Client: A methionine in a target loop has several hydrophobic binder side chains gathered around it. The target is marginal zone B and B1-cell-specific protein, and the design is an 87-residue minibinder.

Target sequence: MRFETPKMNEEEQHSQHTPKSFAMTCDFCTAIAFQMSNALRKAEDKRPSLKGKPLPESDYLDVFETVCDKSWDDYGLKTVNGVNRLSGPGLEAKDFPGMMQGGGKWPGRLAQKCGNLVGDIGEDELYEEYRETRDLFNYLCKEYTKDCVKKDKQEL

Starting binder: SEEHEERVRELKEQITEVLIQIKATIIQAAKNGADKEFLKEAEEIYEVNRNIMLESDDEYELEDVLDYLQSILAILQQELAALRAAN

Backbone model:
């Protein structure tokens, strides 16, 4: 097998870009945690015979095989309460009035970060953490990435 | 780099052109009886993103602002057209 060192095109460069603001950085992780948790919940709901016991490995592997490839098209930029936020399912800004952009570069960025997190952490550990509280937000966004943890004030 | 600095300058010029059109469209929508909350949302978008443009040198952030504001301008123009048809 031969691996080439690819030159990133403009779309790939945009997919690697992450938000610089704390609010957007946290929103980004929150969206990913929501979609992973929602997909796992739906998979468990389809197995009522388990009566709350853990999914078989093949089931949660299937979830993580597809969750990051789903359409992120419902996410977009929205100016809310004086800042730009990501708006969409599972995000606070969805519940505030405001004009949202549809599309843009946000779906590609979300998909890329989602896939990077699955690859870096692993499906087994993600599922084990999901089973603790049925919500990956704290693990992903406060413990692993710390995207929702305020940094030192020296940045002001 | 010279290419980065030139791109940032070009993006800020494009953002400024869109902001001028947004402001003009807000003014016309107000004259045609647009909802006050709608106008307040549009004015907030204008001010927040104008401030980002003035302070940023990140070309990806500026591209995102430009793309967002172009979408907002289209929304405002559709609303203005609807208001004019109703009046």
């Amino acid at each position: 097998m031969r691996f080439e060192t690819p030159k990133m095109n403009e779309e790939e460069q945009h997919s690697q870009h992450t938000p610089k603001s704390f609010a957007m950085t946290c929103d980004f992780c929150t969206a990913i945690a929501f979609q992973m948790s929602n997909a796992l919940r739906k998979a468990e709901d389809k197995r009522p015979s388990l009566k709350g016991k853990p999914l078989p490995e093949s089931d949660y592997l299937d979830v993580f095989e597809t969750v990051c490839d789903k359409s992120w098209d419902d996410y977009g930029l929205k100016t809310v309460n004086g800042v730009n936020r990501l708006s969409g399912p599972g995000l606070e800004a969805k519940d505030f009035p405001g004009m949202m952009q549809g599309g843009g570069k946000w779906p590609g960025r979300l998909a890329q970060k989602c896939g990077n997190l699955v690859g870096d952490i692993g499906e087994d550990e993600l599922y084990e953490e999901y089973r603790e509280t049925r919500d990956l937000f704290n693990y992903l966004c406060k413990e692993y990435t710390k995207d929702c943890v305020k940094k030192d004030k020296q940045e002001l | 780099s010279e290419e980065h600095e030139e791109r940032v300058r070009e993006l800020k010029e494009q953002i400024t052109e869109v902001l001028i059109q947004i402001k003009a469209t807000i003014i016309q929508a107000a004259k045609n009886g647009a909802d006050k909350e709608f106008l307040k949302e549009a004015e907030e978008i204008y001010e927040v993103n104008r401030n980002i443009m003035l302070e940023s040198d990140d070309e990806y952030e500026l591209e995102d602002v430009l793309d967002y504001l172009q979408s907002i301008l289209a929304i405002l123009q559709q609303e203005l057209a609807a208001l004019r048809a109703a009046n």

How do they meet?

Consultant: All structures here are computed, and every verdict on binding comes from a prediction, not a measurement. That methionine is the target's Met99. The binder's second and third helices lie against its loop and the strand carrying target Thr79. The third also reaches the target's helical residues, including His14, Trp106 and Arg109.

Client: Binder Glu41, in the second helix, rests against target Pro97. Can Glu41 to Ile be regarded as beneficial?

Consultant: Yes, it is predicted to be beneficial. Ile keeps the contact with Pro97 and adds target Gly98 and Met99. A branched hydrocarbon probably suits this nonpolar stretch better than a carboxylate does. This mutant becomes the baseline.

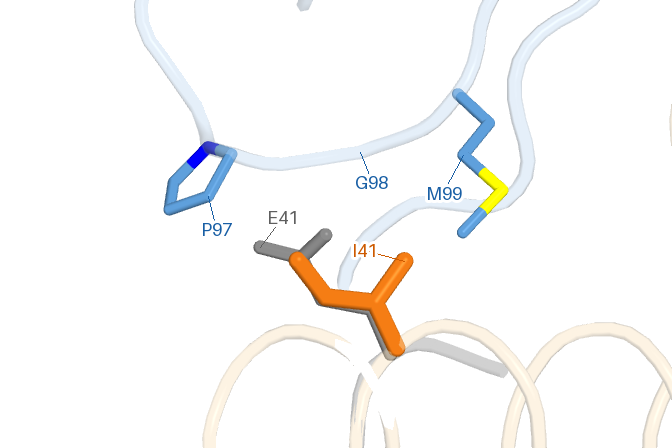
Glu41 to Ile, with the old side chain gray, the new one orange, and target Pro97, Gly98 and Met99 blue. Only one of the repeated predictions is pictured each time, with dashes for its possible hydrogen bonds; some don't hold up in repeat predictions, and the text doesn't count them.

Client: In the third helix, binder Asp67 hydrogen-bonds to target Gln101 through both side chain and backbone. What does Asp67 to His do to binding?

Consultant: Nothing notable; predicted binding holds steady, and Asp stays. His makes no lasting contact with the target, which suggests that those hydrogen bonds add little overall.

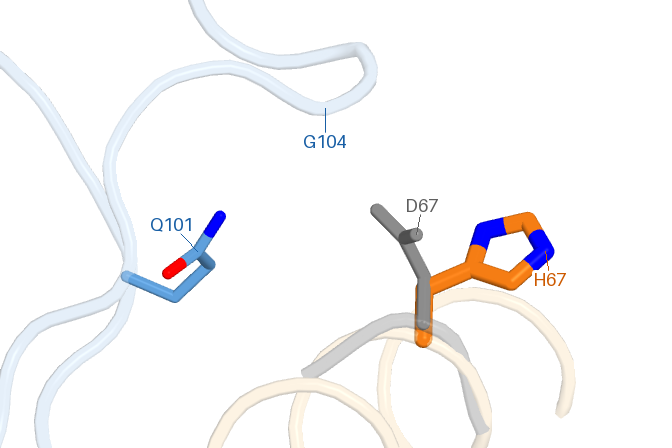
Asp67 to His, shown with target Gln101 and Gly104.

Client: Binder Ala42, in the second helix, only grazes target Met99. Could you say whether Ala42 to Ile is a favourable change?

Consultant: It is neutral in the prediction, so Ala remains. Ile settles against Met99, but binder Tyr68 loses a hydrogen bond to target Thr79. The gain and the loss may cancel.

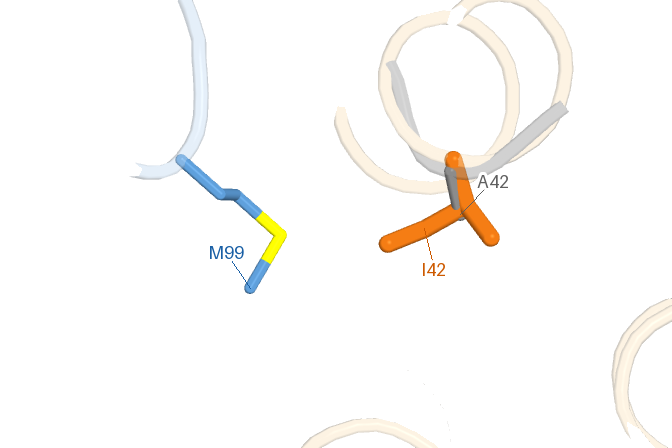
Ala42 to Ile beside target Met99.

Client: Binder Asp64, in the third helix, lies against target Trp106 and forms a salt bridge with Arg109. Is Asp64 to Leu beneficial for engaging the target?

Consultant: No, it is predicted to be detrimental, and Asp is kept. Leu touches both residues but cannot pair with a charge. Other contacts shift too: binder Glu63 and Tyr60 engage Arg109, Tyr60 leaves target His14 and His17, and binder Ile41 leaves target Pro97. A well-placed carboxylate at position 64 seems to help seat the binder.

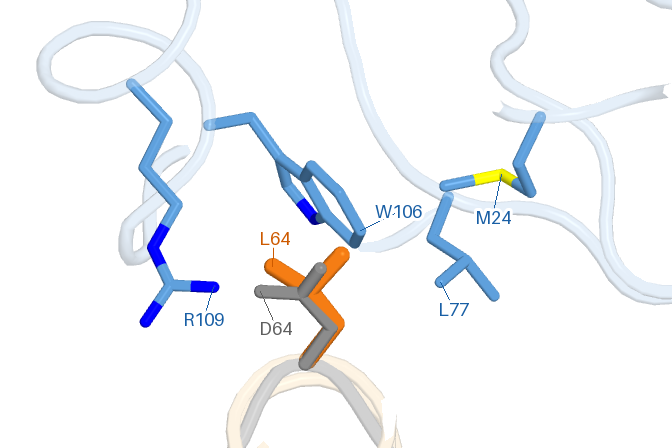
Asp64 to Leu, with the old binder laid onto the new pose and target Leu77, Trp106 and Arg109 in view.

Client: Binder Val48, in the second helix, nestles against target Thr79, Gly82 and Val83. What does Val48 to His do?

Consultant: It greatly weakens predicted binding, so Val stays. His keeps those neighbours, adds target Asn84 and hydrogen-bonds to the backbone of Gly82 and Asn84. However, binder Glu44 loses its contact with Thr79 and its bond to Gly82. The larger polar ring may crowd a snug site, at a cost the new bonds do not repay.

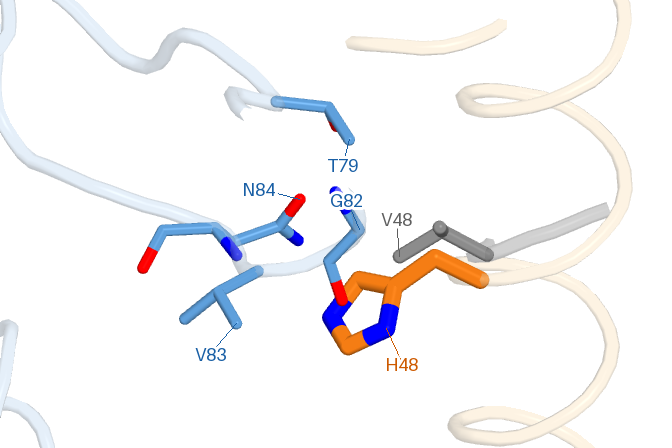
Val48 to His among target Thr79, Gly82, Val83 and Asn84.

Client: Binder Glu37, in the second helix, just brushes target Pro97. Is Glu37 to Gln a favourable change?

Consultant: It is computed to be neither favourable nor harmful, and the baseline stands. Gln is just as marginal a neighbour of Pro97, so the charge at this edge probably matters little.

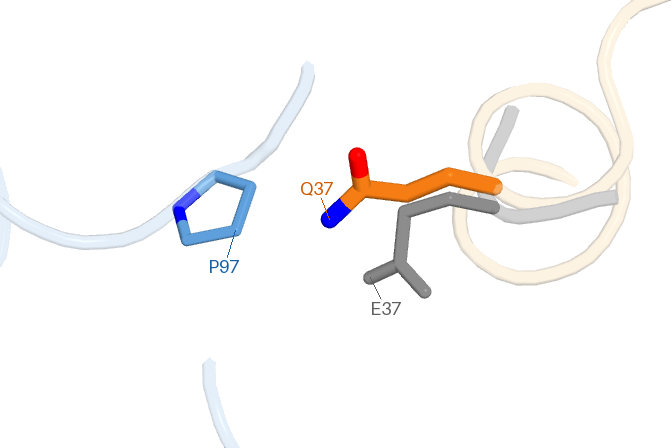
Glu37 to Gln near target Pro97.

Client: Next door, binder Phe38 leans on target Met99. Can Phe38 to Tyr be considered beneficial?

Consultant: No, it is predicted to be inconsequential, and Phe remains. Tyr also meets Met99. The shared ring presumably supplies the contact, with no evident role for the hydroxyl.

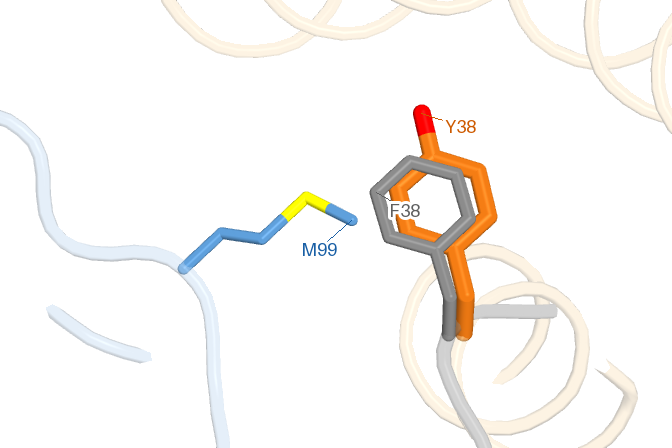
Phe38 to Tyr alongside target Met99.

Client: Binder Asn49, in the second helix, hydrogen-bonds to target Thr79 and Asn84. How does Asn49 to Met affect binding?

Consultant: It weakens modelled binding sharply, and Asn is retained. Met only skims target Leu77, Thr79 and Asn84. Binder Ile45 also loses touch with Thr79, and binder Tyr68 with target Lys78. A new salt bridge from binder Arg7 to target Glu10 does not make up for it. These polar strand residues probably need the hydrogen bonding that an amide offers and a thioether cannot match.

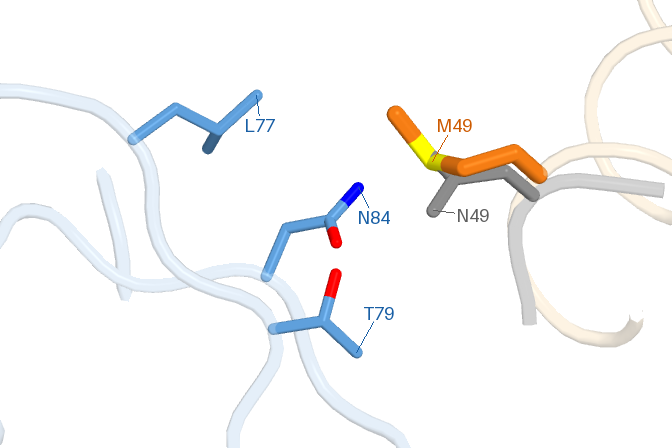
Asn49 to Met, with target Leu77, Thr79 and Asn84.

Client: Binder Ile75, in the third helix, scarcely reaches target Met99. Would you call Ile75 to Leu favourable?

Consultant: Neutral, according to the prediction, so Ile stays. Leu makes fuller contact with Met99, but extra packing from this side apparently adds little to an already well-covered methionine.

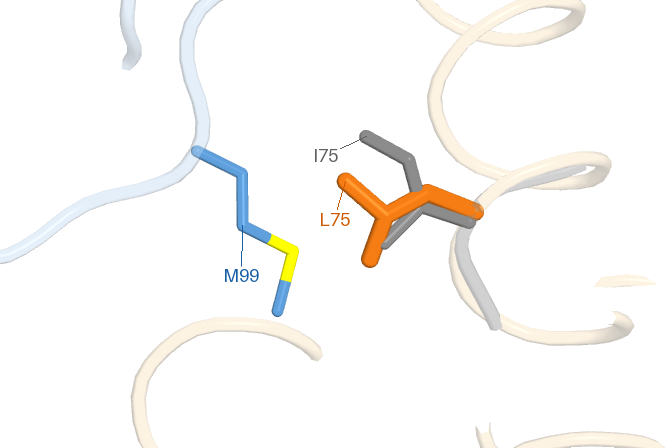
Ile75 to Leu next to target Met99.

Client: Binder Ile45, in the second helix, touches both target Thr79 and Met99. Does Ile45 to Leu benefit engagement?

Consultant: No, its predicted effect is inconsequential, and Ile remains. Leu keeps both contacts, although binder Glu44 slips off Thr79. The site seems to accept different branching in a hydrocarbon of the same size.

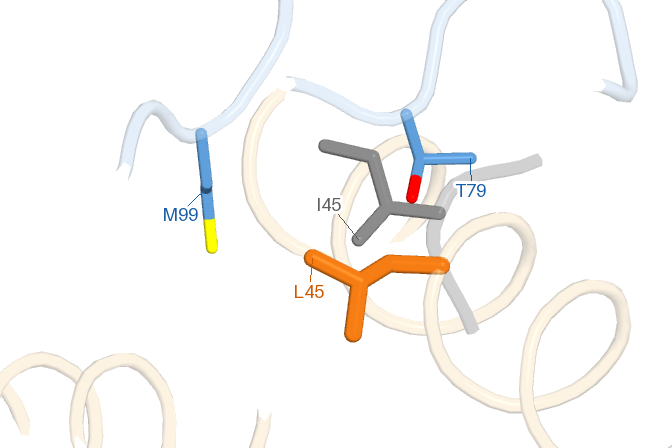
Ile45 to Leu, with target Thr79 and Met99.

Client: Binder Leu76, in the third helix, also lies against target Met99. What does Leu76 to Met do to binding?

Consultant: Nothing notable; computed binding holds steady, and the baseline is unchanged. The new side chain still touches Met99, probably serving as an equivalent nonpolar surface.

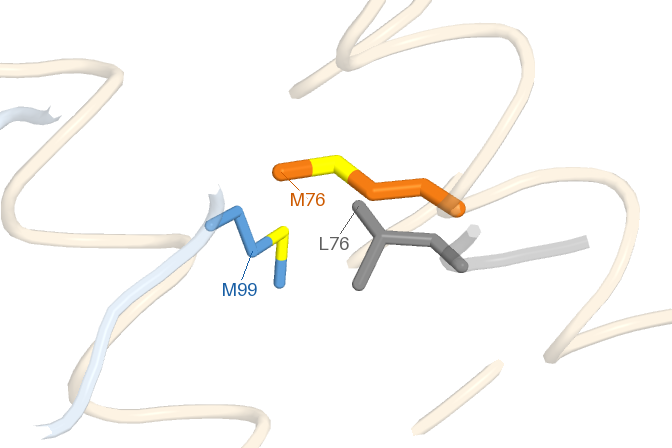
Leu76 to Met beside target Met99.

Client: Binder Tyr60, early in the third helix, contacts target His14 and His17 in this baseline. Could you say whether Tyr60 to Phe is favourable?

Consultant: It is predicted to be neutral, so Tyr stays. Phe rests against target Gln13 and His17, exchanging one neighbour for another. The hydroxyl appears dispensable.

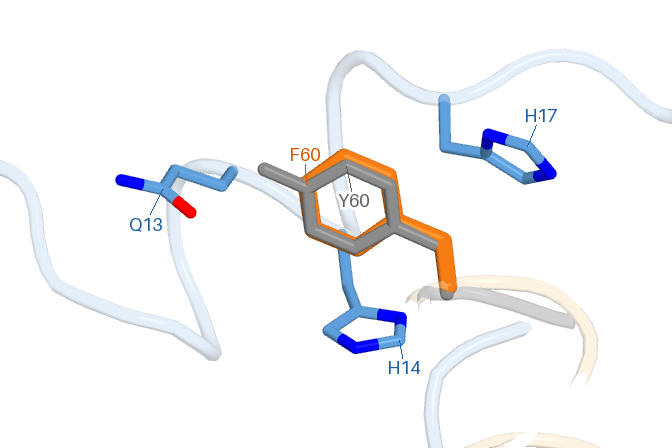
Tyr60 to Phe, with target Gln13, His14 and His17.

Client: Binder Ser71, in the third helix, sits against target Gln101. Can Ser71 to Thr be regarded as beneficial?

Consultant: Yes, the prediction finds it beneficial. Thr keeps that contact and adds a hydrogen bond to Gln101. Since Ser also has a hydroxyl, the extra methyl may help by holding it in a useful orientation. Thr71 joins Ile41 in the baseline.

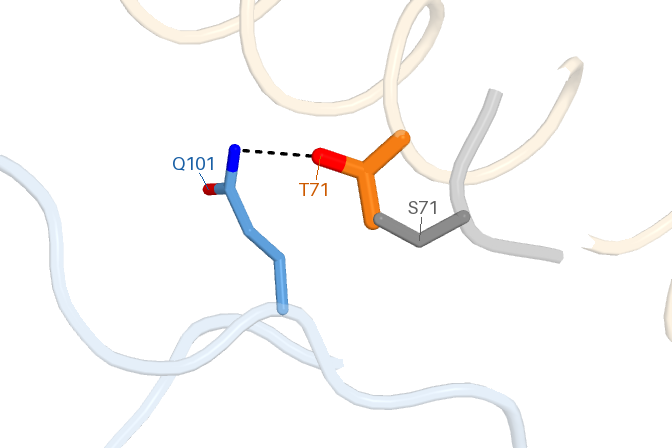
Ser71 to Thr beside target Gln101.

Client: Binder Asp64 now forms salt bridges with target Lys105 and Arg109 while touching Trp106. What does Asp64 to Glu do?

Consultant: It weakens predicted binding, and Asp remains. Glu retains Trp106 and the Arg109 bridge but loses the one to Lys105. Together with the Leu mutant, this suggests that both charge and reach matter, with the shorter acid better placed for these basic residues.

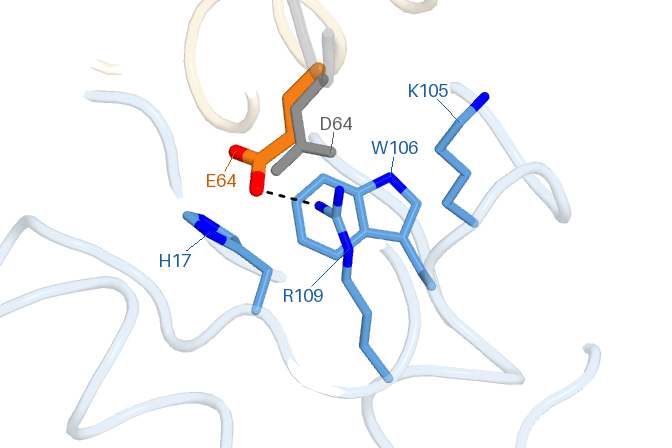
Asp64 to Glu, with target Lys105, Trp106 and Arg109.

Client: Binder Tyr68, in the third helix, lies against target Leu77, Lys78 and Gln101. It hydrogen-bonds to the target's Thr79 side chain and to the backbone of Thr79 and Met99. Is Tyr68 to His a favourable change?

Consultant: No, it is predicted to be strongly unfavourable, so Tyr stays. His keeps Leu77, Gln101 and the bond to the Thr79 side chain, but loses Lys78 and the backbone bonds. Binder Thr71 and the backbone of binder Asp67 also lose their bonds to Gln101. The shorter side chain probably cannot reach where the tyrosine hydroxyl does.

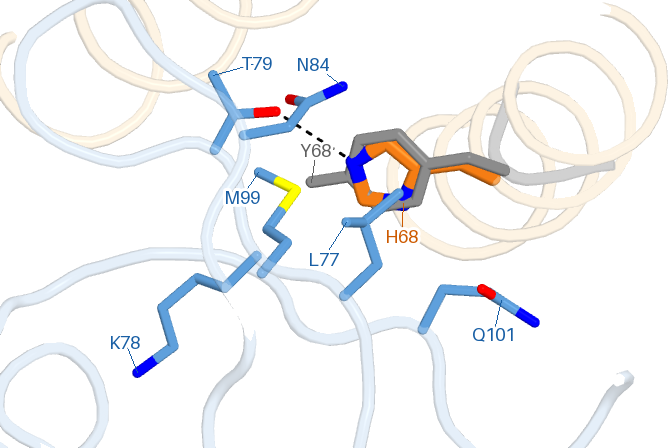
Tyr68 to His among target Leu77, Lys78, Thr79, Met99 and Gln101.

Client: Starting from that same tyrosine, with its bonds to the target's strand and loop, can Tyr68 to Leu be considered beneficial?

Consultant: No, it is highly detrimental in the model and is not kept. Leu touches target Leu77 and Gln101 but makes none of the hydrogen bonds, and binder Tyr60 loses its bond to target Gln13. Nonpolar packing alone seems a poor replacement for a long ring with a polar tip.

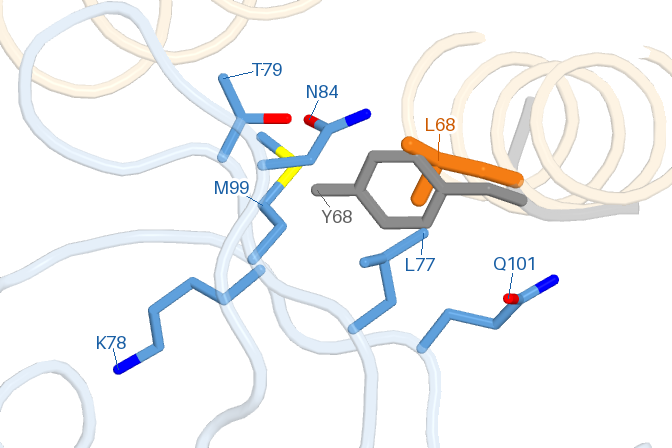
Tyr68 to Leu, with target Leu77, Lys78, Thr79, Met99 and Gln101.

Client: In the current baseline, binder Tyr60 touches target Gln13 and His17 and hydrogen-bonds to Gln13. What does Tyr60 to Ser do to binding?

Consultant: Nothing notable; predicted binding holds steady, and Tyr remains. Ser only grazes target His17 and Arg109, and binder Glu63 loses its hydrogen bond to target His14. With both Phe and Ser tolerated, this position probably contributes less than its contacts imply.

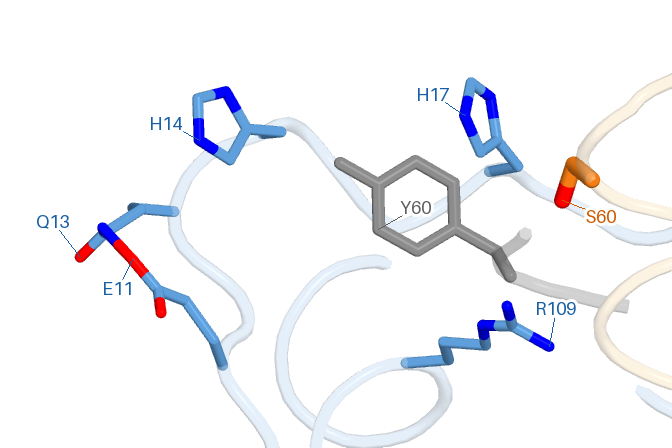
Tyr60 to Ser near target Gln13, His14, His17 and Arg109.

Client: Binder Ile45 still rests on target Thr79 and Met99. Could you say whether Ile45 to Gln is favourable?

Consultant: No, it is computed to be very unfavourable, and Ile is kept. Gln touches the same residues, while binder Ile41 loses contact with Met99 and binder Ile75 gains it. Because Leu is tolerated here, the likely cost is burying a polar amide with no hydrogen bond to the target.

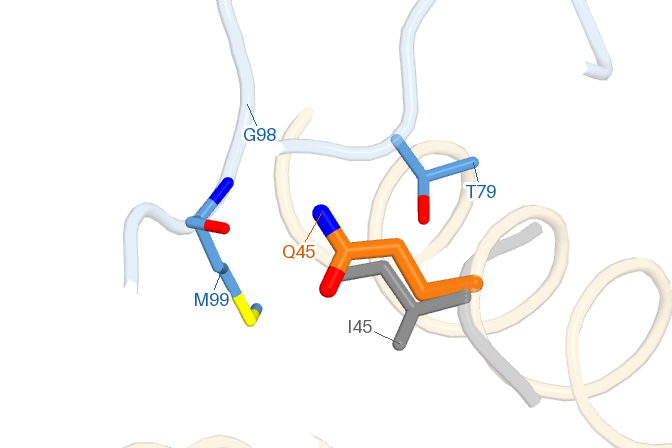
Ile45 to Gln, with target Thr79, Gly98 and Met99.

Client: Which design is best overall?

Consultant: The one carrying the substitutions Glu41 to Ile and Ser71 to Thr. Its predicted binding is far better than that of the starting design, and its interface is modelled with confidence.

Final binder: SEEHEERVRELKEQITEVLIQIKATIIQAAKNGADKEFLKIAEEIYEVNRNIMLESDDEYELEDVLDYLQTILAILQQELAALRAAN

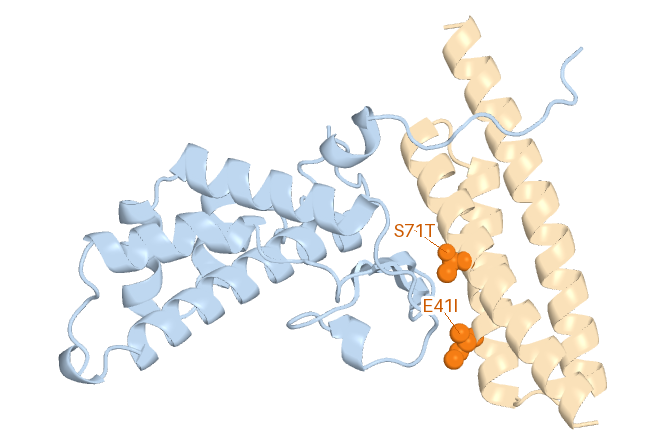
The whole final complex, with the target pale blue, the binder pale orange, and binder Ile41 and Thr71 as orange spheres.

Client: What does this target want from a binder?

Consultant: The predictions favour precise hydrogen bonding around target Thr79, next to a nonpolar cover for the Met99 loop. On the binder, that means Tyr68, which reaches the backbone of both strand and loop, and Asn49, which partners target Thr79 and Asn84. Around them, the favoured binder side chains are aliphatic: Ile at 41, Ile or Leu at 45, and the compact Val at 48. Along the third helix, the predictions favour binder Thr71 facing target Gln101, and the short acid of binder Asp64 facing target Lys105 and Arg109.

Binder positions 37, 38, 42, 60, 67, 75 and 76 tolerate the substitutions tried, with no predicted gain, so a new contact is not in itself an improvement. What the predictions argue against is a polar amide at 45, a bulky ring at 48, a nonpolar replacement at 49, a longer or uncharged side chain at 64, and a shorter one in place of Tyr68.